Student: The target is phosphoribosylpyrophosphate synthetase from Chitinophagaceae: MQQNEMNTLSEVLENLKNRSCDVEFLWNENSLVAGGKNYEPQSLQIIKTYRFEGDSNPDDSAILYVLKTNDGVIGYSLDSYGANLNYDEAYNNFIRQIPISGHNEQLKFEL

The starting antibody Fv, numbered sequentially along each chain, is: VH: QVQLVQSGAEVKKPGASVKVSCKAFGYNFTNTRIHWVRQAPGQGLEWVGWIMIIVDKTNYAQKFQGRVTMTRDTSISTAYMELSRLRSDDTAVYYCARSHSRRFILDIWGQGTMVTVSS VL: DIQMTQSPSSVSASVGDRVTIACRASESSNNYVNWYQQRPGKAPQLLIYATKKLQSGVPSRFSGSGSGTDFTLTINSLQPEDFATYYCQQRSQGLTTFGGGTKLEIK

Tutor: All interfaces here are modelled, and their effects on binding are computed rather than measured.

Student: What does heavy-chain R33V/S101H/D107F do?

Tutor: Arg33 forms a salt bridge with target Glu24, Ser101 hydrogen-bonds to target Leu78 and Ser80, and Asp107 rests against target Leu85. The mutant is predicted to diminish binding sharply, so the starting design stays. No reliable pose emerges. Losing the salt bridge or crowding the serine's site could be responsible, but the changes cannot be separated.

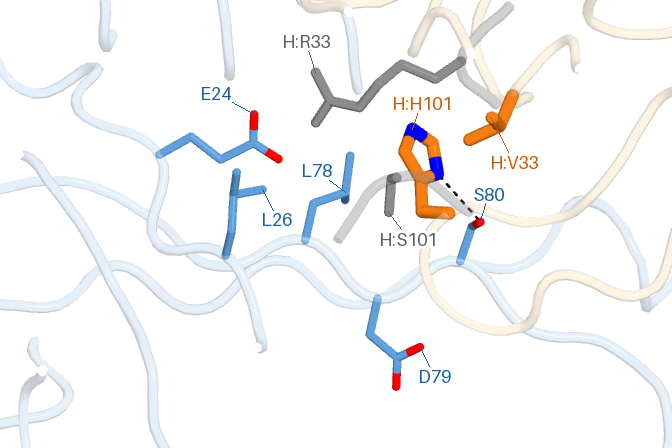
Heavy-chain S101H/R33V near target Glu24, Leu78 and Ser80, with old side chains gray, new ones orange and target residues blue. The close-ups each come from a single predicted structure, whose polar contacts are dashed; a bond that most other predictions lack is treated as absent in the text.

Student: What about heavy-chain H100I/F104M?

Tutor: His100 touches target Asp79, Tyr81 and Asn86, while Phe104 lies against target Leu26. Predicted binding diminishes. Ile100 keeps only Tyr81, and Met104 still reaches Leu26. The original rings may fit these surfaces better than aliphatic side chains.

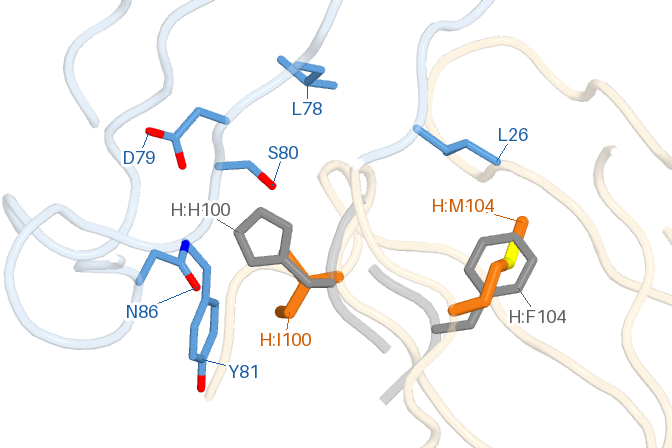
Heavy-chain H100I/F104M near target Leu26, Asp79, Tyr81 and Asn86.

Student: And heavy-chain R33K/I105D with light-chain N30E?

Tutor: Arg33 pairs with target Glu24, whereas Ile105 and light-chain Asn30 only graze the target. Binding is predicted to stay about level, so nothing is kept. Lys33 preserves the salt bridge, Asp105 finds no steady partner, and Glu30 hydrogen-bonds to the backbone of target Gly35 and Gly36. The pose shifts and heavy-chain Ile54 loses target Ser10 and Leu13, so gains and losses may cancel.

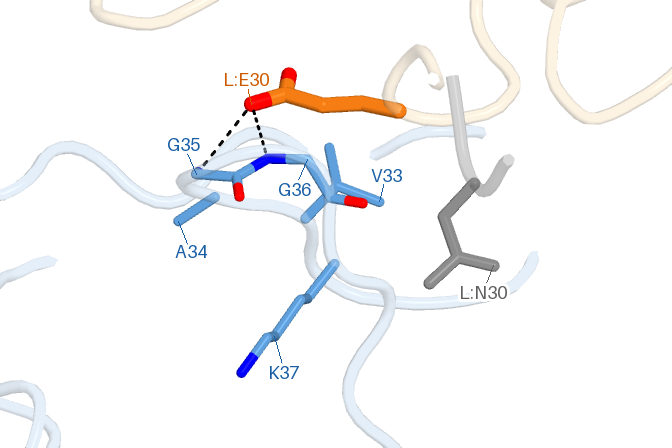
Light-chain N30E near target Val33, Gly35 and Gly36, with the old binder laid onto the new pose.

Student: How does heavy-chain V55M/H100S/R102F fare?

Tutor: Val55 touches target Leu13, and His100 sits by target Asp79, Tyr81 and Asn86. Arg102 bridges to target Asp79 and Asp88 and lies against Trp27 and Tyr91. Predicted binding hardly moves, and the starting design remains. Met55 extends to target Lys17 and Asp22, while Ser100 makes little contact. Phe102 keeps the aromatic neighbours but loses the salt bridges and a backbone hydrogen bond, so added packing perhaps offsets lost polar contacts.

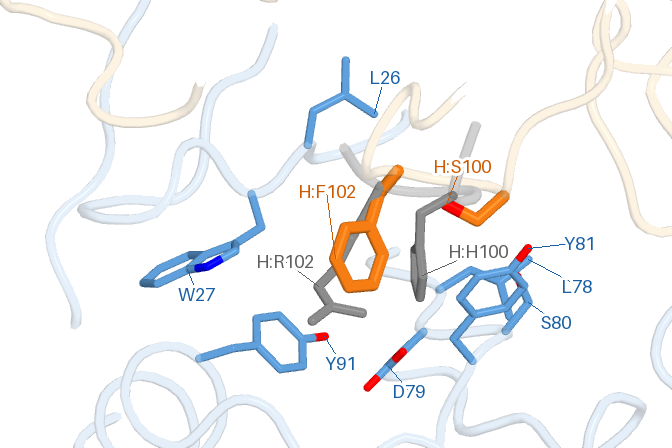
Heavy-chain R102F/H100S near target Trp27, Asp79, Ser80 and Tyr91.

Student: What happens with heavy-chain N28D/R33E/I105L?

Tutor: Heavy-chain Asn28 hydrogen-bonds to target Asp60, Arg33 pairs with target Glu24, and Ile105 skims target Glu29 and Asn86. This combination is predicted to diminish binding greatly. There is no dependable pose to inspect, but placing acids beside Asp60 and Glu24 makes charge repulsion a likely cause.

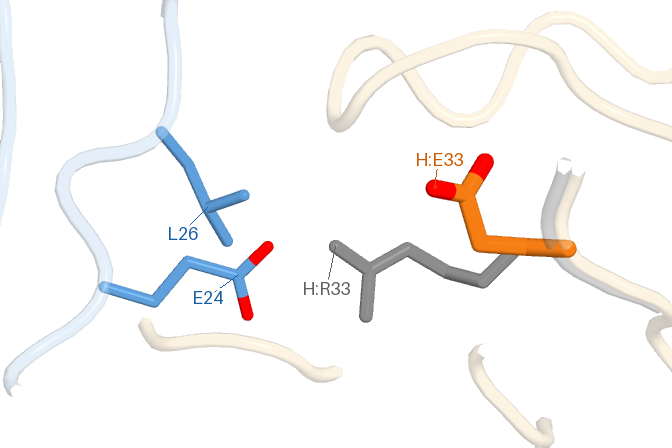
Heavy-chain R33E laid onto the earlier pose, near target Glu24 and Leu26.

Student: And heavy-chain R102K with light-chain Q93E?

Tutor: Arg102 bridges to target Asp79 and Asp88, and Gln93 just brushes target Gly36. The pair is predicted to boost binding, giving a new best design so far. Lys102 gives up Asp88 but keeps the Asp79 bridge and the contacts with target Trp27 and Tyr91. Glu93 hydrogen-bonds to the Gly36 backbone. A carboxylate suits an exposed backbone amide, though either change could supply the gain.

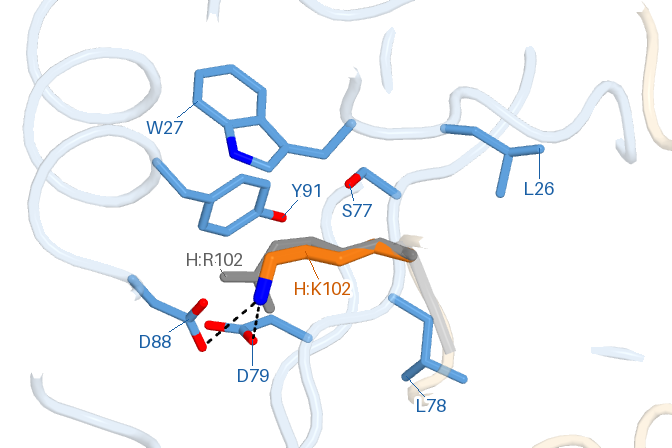
Heavy-chain R102K near target Trp27, Asp79, Asp88 and Tyr91.

Student: On that design, what does light-chain Y32R do?

Tutor: Tyr32 lies across target Asn28 and Glu29. Replacing it diminishes predicted binding, so tyrosine stays. Arg32 touches only Glu29, without a salt bridge. The ring's broad surface probably matters more than the hydrogen bonds that neighbouring light-chain residues gain.

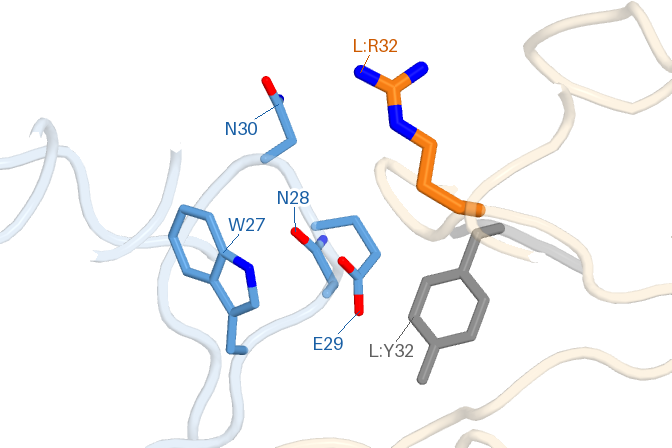
Light-chain Y32R near target Asn28 and Glu29.

Student: What about heavy-chain H100L?

Tutor: In the best design so far, His100 only grazes target Ser80. Predicted binding is essentially unchanged, and the change is dropped. Leu100 meets target Asn86, a polar partner that probably offers leucine little.

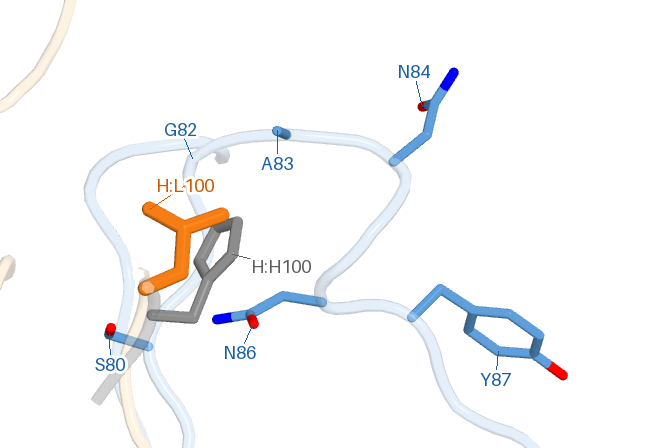
Heavy-chain H100L near target Ser80 and Asn86.

Student: And heavy-chain M52R/H100L?

Tutor: Met52 rests on target Tyr76, and His100 skims target Ser80. Here binding is predicted to diminish steeply, with no trustworthy pose. Since H100L alone is neutral, M52R is the likely cause, perhaps because it forces a charge into a partly buried, nonpolar contact.

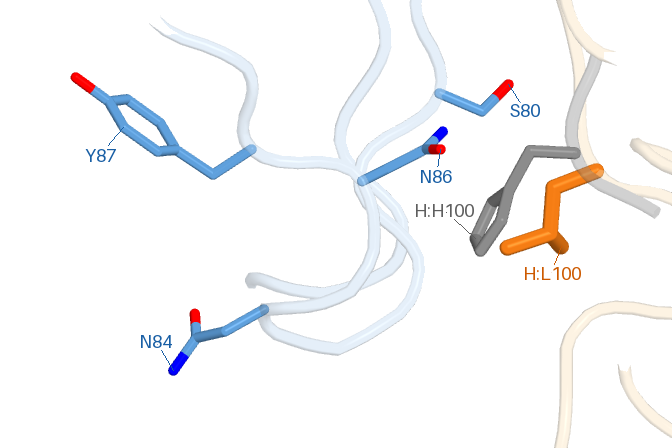
Heavy-chain H100L near target Ser80, Asn84 and Asn86.

Student: How does heavy-chain S101L fare?

Tutor: Ser101 touches target Leu78 and hydrogen-bonds to its backbone. The prediction is for similar binding, so serine stays. Leu101 lies against target Leu78 and Ser80, apparently trading a hydrogen bond for packing. Elsewhere, heavy-chain Asn28 and Asn31 gain contacts while Met52 and Ile54 lose some.

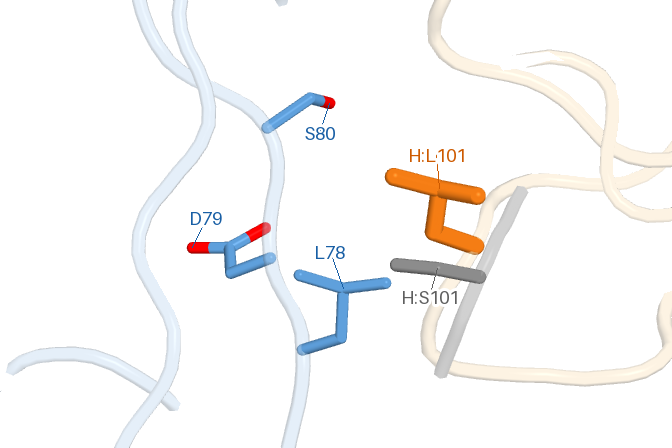
Heavy-chain S101L near target Leu78, Asp79 and Ser80.

Student: What does heavy-chain N31L do?

Tutor: Asn31 hydrogen-bonds to the backbone of target Asp60 and, through its own backbone, to target Ser80. Leucine is predicted to boost binding and is carried forward. It keeps the Ser80 bond and nestles against target Met6, Ala62 and Ser80. Covering this partly nonpolar patch seems worth more than the lost hydrogen bond.

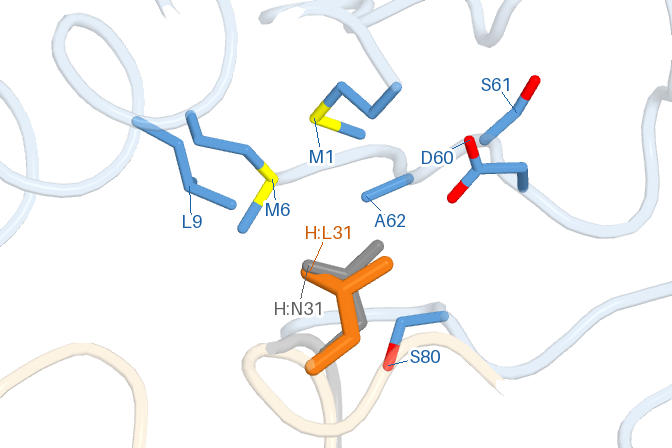
Heavy-chain N31L near target Met6, Asp60, Ala62 and Ser80.

Student: What about heavy-chain F104V with light-chain E93R?

Tutor: Phe104 covers target Leu26, and Glu93 now only brushes target Gly35 and Gly36. Predicted binding diminishes severely. Val104 has no stable contact, and Arg93 scarcely reaches Gly36. Valine is probably too short to cover Leu26, although the charge reversal may contribute.

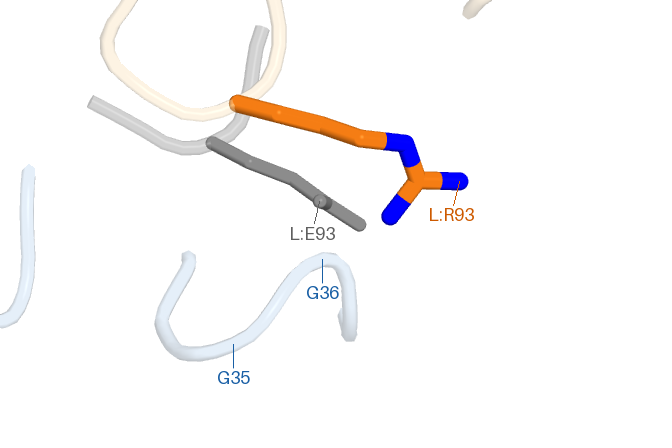
Light-chain E93R near target Gly35 and Gly36.

Student: And heavy-chain N28H with light-chain E93S?

Tutor: Heavy-chain Asn28 hydrogen-bonds to target Asp60, while Glu93 sits loosely by target Gly35 and Gly36. The mutant is predicted to diminish binding and is set aside. Yet His28 still bonds to Asp60, and Ser93 bonds to the Gly36 backbone, so the contacts do not explain the loss.

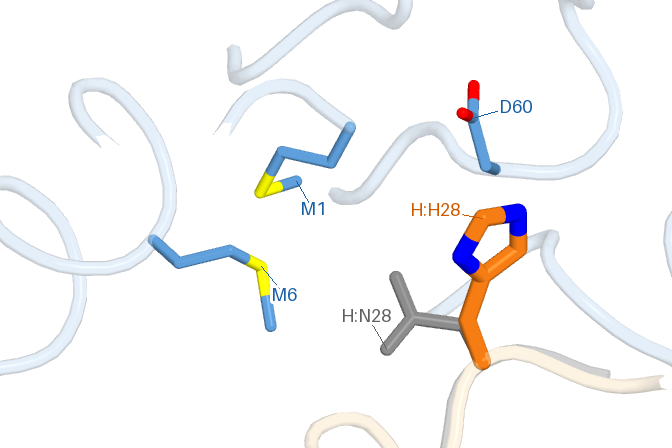
Heavy-chain N28H near target Met1, Met6 and Asp60.

Student: What happens with heavy-chain V55A/S101L and light-chain R91H?

Tutor: Val55 touches target Leu13, Ser101 bonds to target Leu78 and Ser80, and Arg91 leans on target Leu26. Together the changes are predicted to boost binding, making this the best design so far. Leu101 contacts Leu78, while Ala55 and His91 hardly meet the target.

The pose shifts, bringing heavy-chain Met52 against target Glu24 and Leu78 and letting heavy-chain Lys57 bond to the backbone of target Asp22. Heavy-chain Leu31 and Lys102 lose their backbone bonds to target Ser80 and Trp27, respectively. S101L alone is neutral in an earlier design, so the gain may come from the combined repositioning.

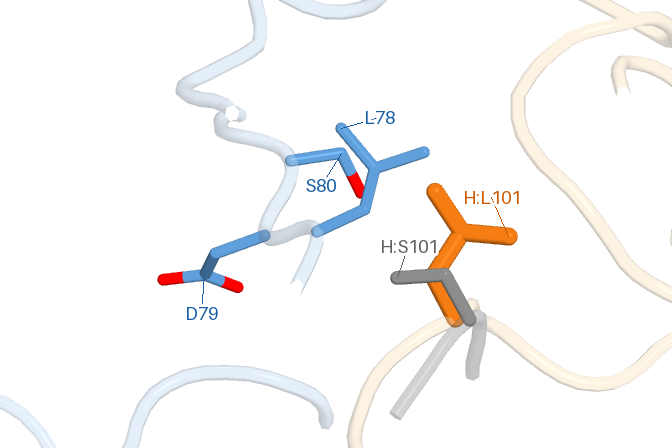
Heavy-chain S101L beside target Leu78, Asp79 and Ser80.

Student: What does heavy-chain L31N do in this setting?

Tutor: Leu31 lies against target Asp60, Ala62 and Ser80. Restoring asparagine is predicted to diminish binding sharply, so leucine stays. Asn31 bonds to the Asp60 backbone but loses the packing, and the pose moves again. Heavy-chain Met52 loses its new contacts, and heavy-chain Lys57 swaps target Asp22 for a salt bridge with Glu24. Leu31 therefore seems to support the wider arrangement.

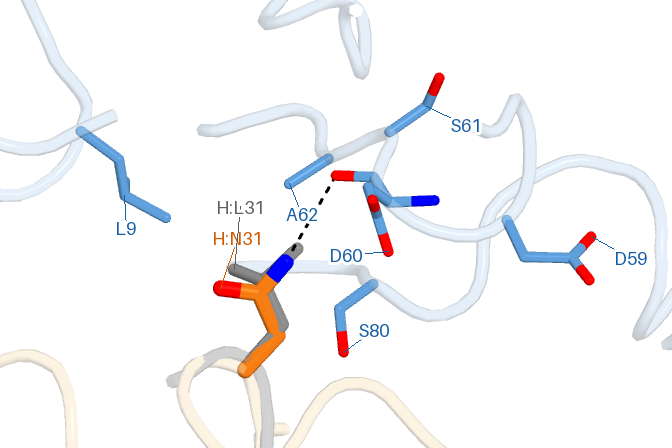
Heavy-chain L31N near target Asp60, Ala62 and Ser80.

Student: Which design is best overall?

Tutor: It carries heavy-chain N31L/V55A/S101L/R102K and light-chain R91H/Q93E. Its interface is confidently modelled, and it is predicted to bind far better than the start: VH: QVQLVQSGAEVKKPGASVKVSCKAFGYNFTLTRIHWVRQAPGQGLEWVGWIMIIADKTNYAQKFQGRVTMTRDTSISTAYMELSRLRSDDTAVYYCARSHLKRFILDIWGQGTMVTVSS VL: DIQMTQSPSSVSASVGDRVTIACRASESSNNYVNWYQQRPGKAPQLLIYATKKLQSGVPSRFSGSGSGTDFTLTINSLQPEDFATYYCQQHSEGLTTFGGGTKLEIK

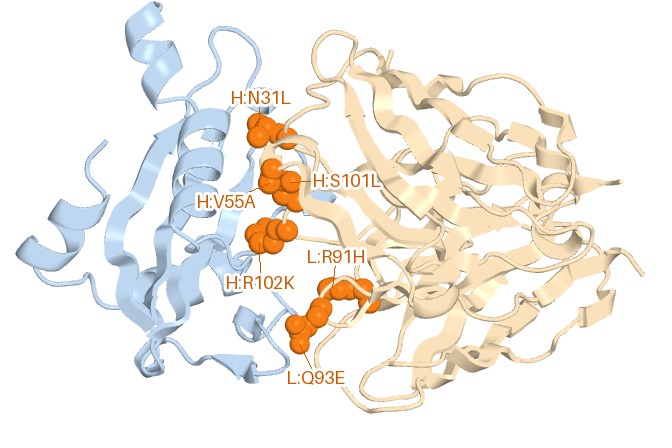
The final complex, with the target pale blue, the binder pale orange and side chains that differ from the start as orange spheres.

Student: So what does this target want from a binder?

Tutor: The predictions favor nonpolar packing combined with positive charges facing the target's acids. On the heavy chain, the clearest preference is leucine at 31, against target Ala62 and Ser80. Met52 and Leu101 cover target Leu78, Ile54 meets target Leu9 and Leu13, and Phe104 covers target Leu26. Heavy-chain Arg33 pairs with target Glu24, Lys102 with target Asp79, and Arg103 with target Glu29 and Asp88. The roles of Ile54 and Arg103 rest on modelled contacts alone.

On the light chain, the predictions favor tyrosine over arginine at 32 and, less certainly, glutamate at 93 beside the backbone of target Gly35 and Gly36. They argue against acids at heavy-chain 28 and 33, losing the positive charge at 33, arginine at 52 and a small side chain at 104, though all these warnings come from mutants with several changes.